The target was a luciferase-like monooxygenase from Rhodococcus.

Target sequence: MVVSADAVVADDDATARELASTYGHWTHSIRSGHGAIPYPDPETTPPLTDEERALVDDRIVTQFVGAPSSVAERLDTLRRVTDADELVVTSVTHGHEDRLRSYELLAREWGLARVRAA

Starting binder: GSSREDVRLYFLDFDEDGKPYLNKPGTLNLEKFRDPARFKKYSEAWDELHRIFFSSKSEEEARRKFEELRKRYGDDDDDRFYIIFLAFYQ

Structure prediction before any mutation:
């Protein structure tokens, strides 16, 4: 069985939450019918209004966001619940390097070598 | 086995042309998600799984509810069952 999850991983929980903070804005843009905007920069993007959040909260709550150990533990719980043999992780961040860092940190915590390093 | 090491972890990334790929060779066929009917079915199952995962008070409750979900959706293909939502394919 294959199960997917959206994740944002950083060195600490606060950094990960900041990087993930504009996911709702991005989701809202897709659902508005005007096409997806570039993933918004957390530094320049104001918080969602209560009305905007209500339209996208169902998606926001599905993210696995935090430091490597906390995200890996939550993904391992998802694996146990589903008895999955494959997990597919996606990550969306404003900066490309932040997405690659999420994958590097999670792969190391999960006990995986990076594919390109092998 | 139920250990973390028995589970294959894949990362979805993008090449220089913006085409999605998995970080290593595997069994997952990304072309299956281009079919709108499969995408809808997988996404609905994925949404319900995450509601179960988020709302359950224990792993045992979550597992029990997931087994009920699995019976309702069944397997799509002879070789695999998929609970996948790839936000990039909305």
């Amino acid at each position: 069985m294959v199960v997917s999850a959206d994740a944002v991983v950083a060195d600490d929980d606060a950094t990960a939450r900041e990087l993930a903070s504009t996911y709702g804005h991005w989701t809202h843009s897709i659902r508005s019918g005007h096409g997806a905007i570039p993933y918004p920069d957390p530094e320049t993007t104001p918080p969602l209004t209560d009305e905007e959040r209500a339209l996208v909260d169902d998606r926001i709550v599905t993210q696995f966001v935090g430091a490597p150990s906390s995200v890996a533990e939550r993904l391992d719980t998802l694996r146990r619940v589903t008895d999955a043999d494959e997990l597919v992780v996606t990550s969306v961040t404003h900066g490309h390097e932040d997405r690659l860092r999420s994958y590097e940190l999670l792969a190391r915590e999960w006990g995986l070598a990076r594919v390109r390093a092998a | 086995g139920s250990s973390r090491e028995d589970v294959r972890l894949y990362f979805l990334d993008f090449d220089e042309d913006g085409k999605p790929y998995l970080n290593k060779p595997g069994t997952l066929n990304l072309e299956k998600f281009r079919d709108p009917a499969r995408f809808k079915k997988y996404s609905e199952a994925w949404d319900e799984l995450h509601r179960i995962f988020f709302s359950s008070k224990s792993e045992e409750e979550a597992r029990r509810k997931f087994e009920e979900l699995r019976k309702r959706y069944g397997d799509d293909d002879d070789d695999r069952f998929y609970i996948i939502f790839l936000a990039f394919y909305q």

Nothing was measured in a lab: every structure and outcome here was a computed prediction.

## Mutant 1

The Y10F+D47E+F53Q variant showed much weaker predicted binding than the starting design. On the binder's first strand, F10 kept its backbone pairing but lost target V88. On its second helix, E47 lost the salt bridge to target R59, and polar Q53 left the hydrophobic patch of target F64, T77 and L78. The binder also shifted, plausibly because that helix had lost its anchors.

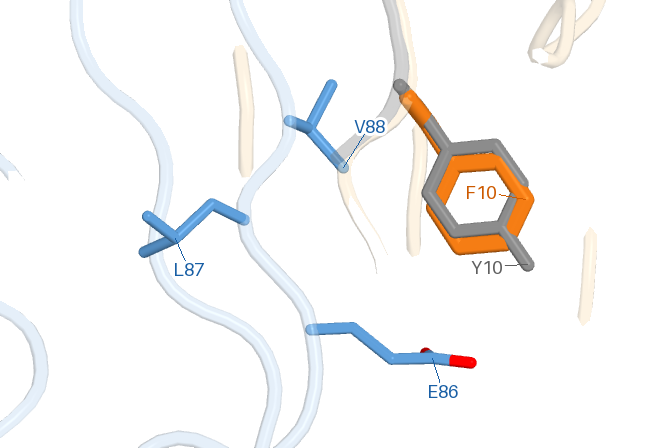
Y10F near target E86, L87 and V88, with the old side chain gray, the new one orange and target residues blue. Each close-up shows one of several predicted models, with close polar atoms joined by dashes; the text counts only contacts that most of the models share.

## Mutant 2

With Y21W+A62W+L86N, predicted binding weakened. W21 reached target R116, W62 added target T77 to its V81 contact, and N86 hydrogen-bonded to target R59. However, binder R63 now lay near the like-charged target R80, and binder W46 lost target T62, which may have outweighed the gains.

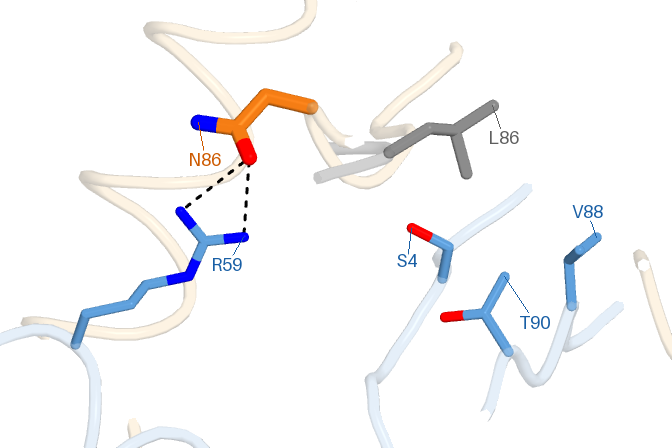
L86N near target S4, R59, V88 and T90.

## Mutant 3

L12V+D17K+I84V improved predicted binding and became the running best. V12 kept leucine's contacts with target V89, T90 and Y103, V84 still lay against target V2 and S4, and loop position 17 remained free of lasting contacts. Valine generally suits extended backbones, but the contacts did not explain the gain.

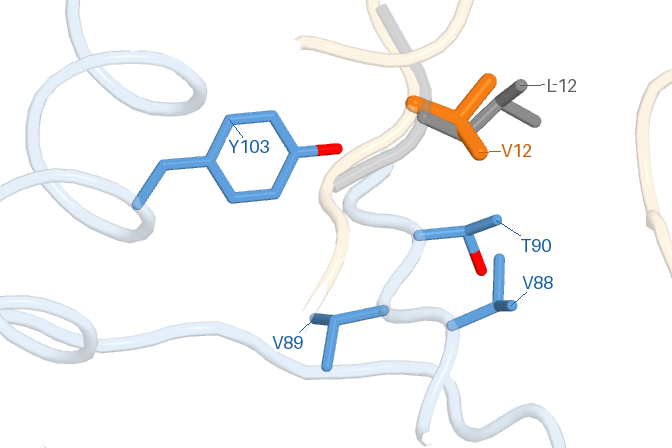
L12V near target V88, V89, T90 and Y103.

## Mutant 4

The V7T+F81P+A87P variant showed stronger predicted binding and was carried forward. Just before the binder's first strand, T7 gave up target D85 but added W110 and a hydrogen bond to the A84 backbone. P81 preserved the contacts with target M1 and V2, while P87 extended from target W26 to T90 and V92. Threonine's hydroxyl and stiffer loops could both have helped.

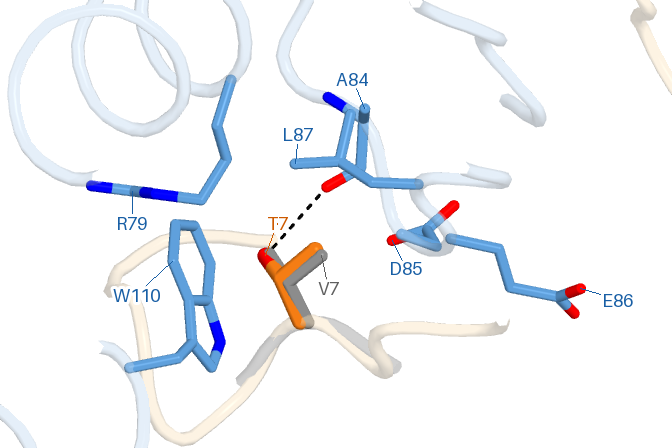
V7T near target R79, A84, D85, E86, L87 and W110.

## Mutant 5

With S3W+L9Y+R63Y, modelled binding weakened. L9 had nestled among target L87, V89, L106 and W110, whereas Y9 met V88 and T90 instead, suggesting that tyrosine fitted the hydrophobic pocket poorly. Y63 traded a hydrogen bond to the target R80 backbone for contact with V81, and W3 found no lasting partner.

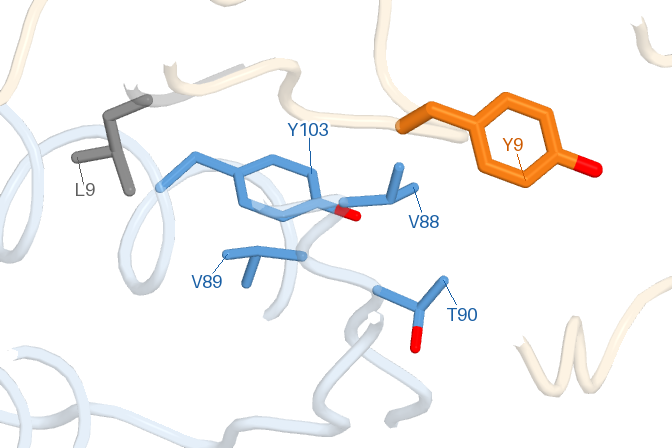
L9Y near target V88, V89, T90 and Y103, with the old binder laid onto the new pose.

## Mutant 6

R4K+L28I+I83T left predicted binding about level with the running best and was not kept. K4 lost arginine's contacts with target D76, W110 and A113, including the D76 salt bridge. I28 added target V2, and T83 kept backbone pairing with target S4. Either the gains offset the loss, or the R4 contacts mattered little.

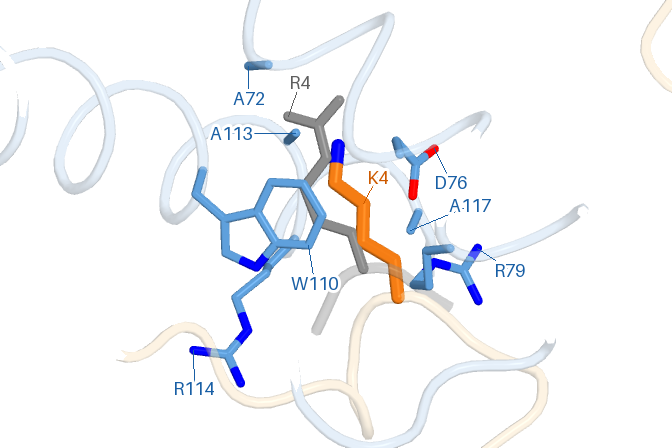
R4K near target D76, R79, W110 and A113.

## Mutant 7

The Y10K+E59D+R63Y variant showed reduced predicted binding. Like phenylalanine earlier, K10 retained the strand pairing but lost target V88, hinting that tyrosine covered this surface better. On the binder's third helix, the shorter D59 kept only the salt bridge to target R80, and Y63 again gave up the hydrogen bond to that residue's backbone.

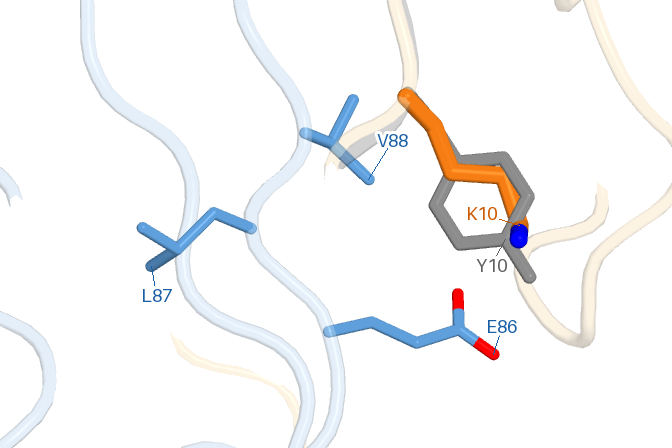
Y10K near target E86, L87 and V88.

## Mutant 8

With D47H+F53Y+F66I, predicted binding held roughly steady, and the running best stood. H47 replaced the salt bridge to target R59 with a hydrogen bond. Y53 stayed on the hydrophobic patch and hydrogen-bonded to the target R74 backbone, while I66 kept target V81 and T82 but lost M1. The contrast with Q53 suggested that an aromatic ring suited position 53.

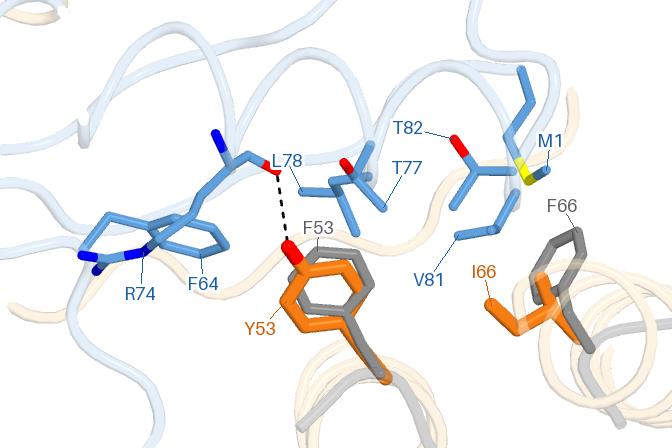
F53Y+F66I near target M1, F64, R74, T77, L78, V81 and T82.

## Mutant 9

L9A+E59A+F88A lowered predicted binding relative to the running best. A9 reached only target W110, A59 lost the salt bridge to target R80, and A88 gave up glancing contacts with target W26 and T90. Alanine probably underfilled the pocket that tyrosine had vacated, pointing to a medium-sized aliphatic residue at position 9.

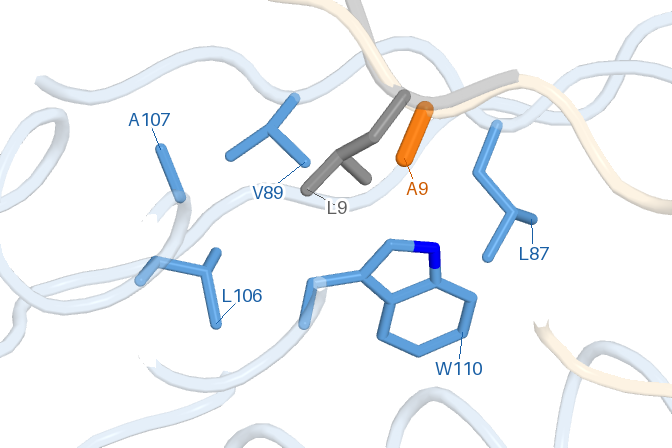
L9A near target L87, V89, L106, A107 and W110.

## Mutant 10

The V12P+R80E+V84Y variant showed weaker predicted binding. P12 lost the backbone hydrogen bonds to target V89 and Y103; lacking an amide hydrogen, proline likely disrupted the strand pairing. Binder E80 lost its predecessor's salt bridge to target E86, although Y84 paired with the backbone of target V2 and S4.

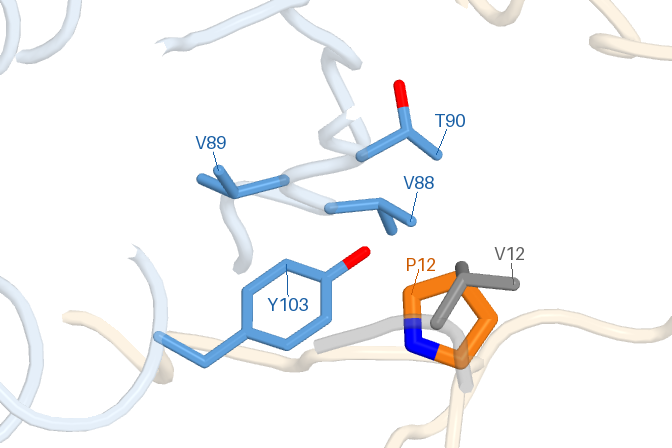
V12P near target V88, V89, T90 and Y103.

## Mutant 11

With F11W+E59Q+V84E, predicted binding fell sharply. W11 kept target V89, Y103 and A107 but lost L106, perhaps because the larger ring fitted less well. Neutral Q59 lost the salt bridge to target R80. E84 formed one with target R59, but gave up valine's packing against target V2 and S4.

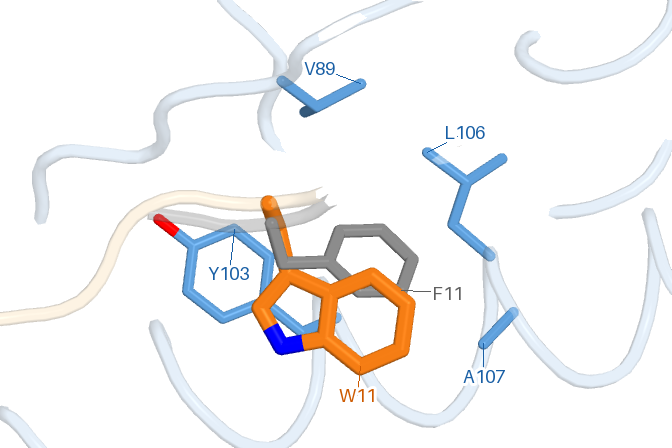
F11W near target V89, Y103, L106 and A107.

## Mutant 12

D13S+E59Q+R63N left predicted binding far below the running best. The salt bridges from binder D13 to target R99 and from binder E59 to target R80 vanished, as did the hydrogen bond from binder R63. None of the neutral replacements found a stable partner and the binder moved, suggesting that the charged residues had together helped position it.

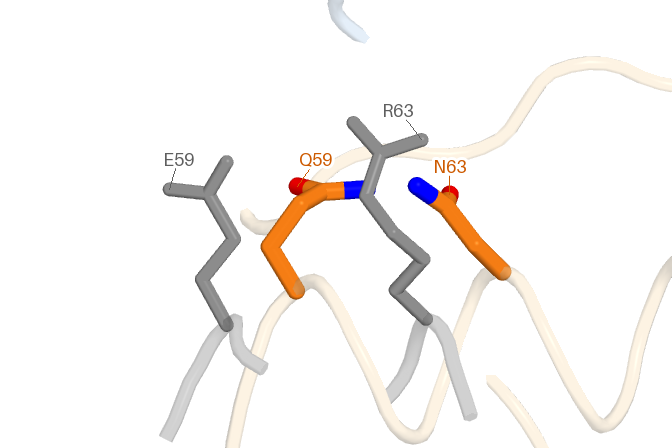
E59Q+R63N, with the old binder laid onto the new pose and no target residue close enough to be drawn.

## Mutant 13

The W46Q+V84T+P87R variant showed reduced predicted binding. Q46 kept a hydrogen bond to the target S4 backbone but lost T62, and T84 exchanged packing against target V2 and S4 for hydrogen bonds to S4. R87 left target W26, T90 and V92, forming a salt bridge with D6 but approaching the positive R59. New polar bonds apparently did not compensate for lost packing.

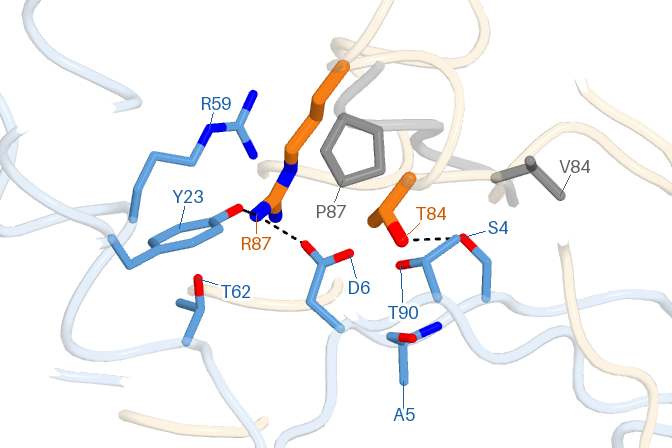
P87R+V84T near target S4, D6, Y23, R59 and T90.

## Mutant 14

With S2P+D13P+W46R, predicted binding declined. P2 swapped a backbone hydrogen bond to target R79 for contact with R80, and P13 lost the salt bridge to target R99. R46 abandoned target S4 and T62 and sat near R59, where charge repulsion was a likely cost.

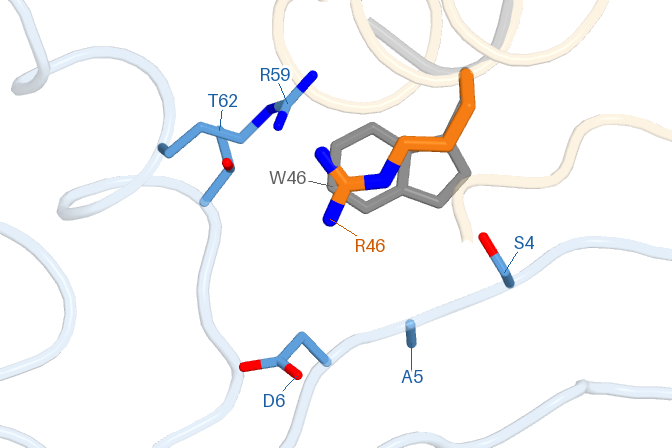
W46R near target S4, R59 and T62.

## Mutant 15

S2P+R80D+F88G raised predicted binding and became the running best. P2 lost the hydrogen bond to target R79, D80 lost target V2 and the E86 salt bridge, and G88 only grazed target W26 and I30. Elsewhere, binder L28 regained target V2 and binder W46 regained target R59. The loops may have settled better, but the contacts offered no clear explanation.

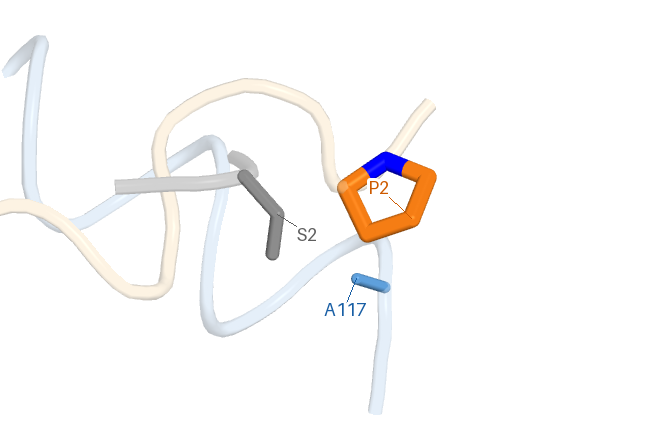
S2P near target A117, with the old binder laid onto the new pose.

## Mutant 16

The R4M+R8M+P87A variant showed greatly reduced predicted binding. M4 stayed against target D76, W110 and A113 but lost a salt bridge to E73, while M8 kept its backbone pairing. A87 lost target W26 and T90. Lost proline packing or lost positive charge near an acidic surface could have been responsible, though these modest contact changes left the size of the drop unexplained.

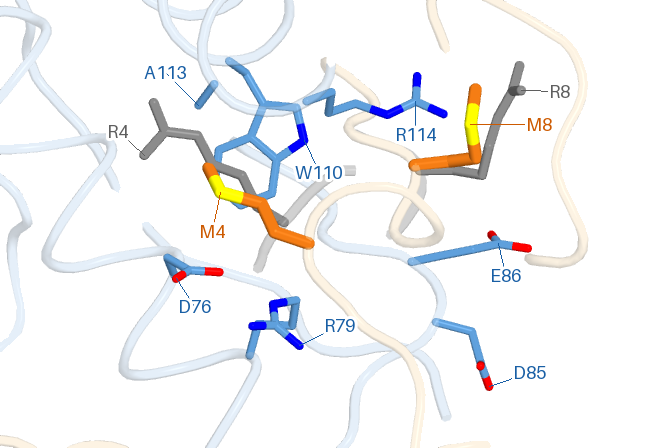
R4M+R8M near target D76, D85, E86, W110 and A113.

## The final design

Mutant 15 was the overall best, with a confidently modelled interface and far better predicted binding than the start. It carried S2P+V7T+L12V+D17K+R80D+F81P+I84V+A87P+F88G.

Final binder: GPSREDTRLYFVDFDEKGKPYLNKPGTLNLEKFRDPARFKKYSEAWDELHRIFFSSKSEEEARRKFEELRKRYGDDDDDDPYIVFLPGYQ

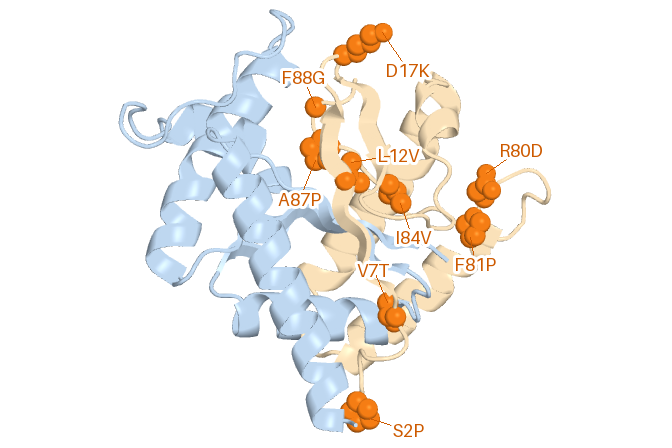
The final complex, with the target pale blue, the binder pale orange and side chains differing from the start as orange spheres.

## What the target wanted

Substitutions always came in groups, so preferences at single positions remained inferences. The predictions favored backbone pairing of binder residues 8–12 with target D85–V89, and of binder residues 81–85 with target V2–S4. Along the first strand, they favored leucine at 9 for the pocket by target L106 and W110, tyrosine at 10 over V88, phenylalanine at 11 against Y103, and valine at 12.

Elsewhere on the binder, they favored tryptophan at 46, an aromatic ring at 53, valine at 84 and proline at 87 for packing. Binder D13 and E59 supplied acidic partners for target R99 and R80, while binder R63 bonded to the target R80 backbone. The predictions disfavored proline at 12 or 13, a much smaller or larger residue at 9, positive charges beside target R59, and trading hydrophobic packing for polar contacts.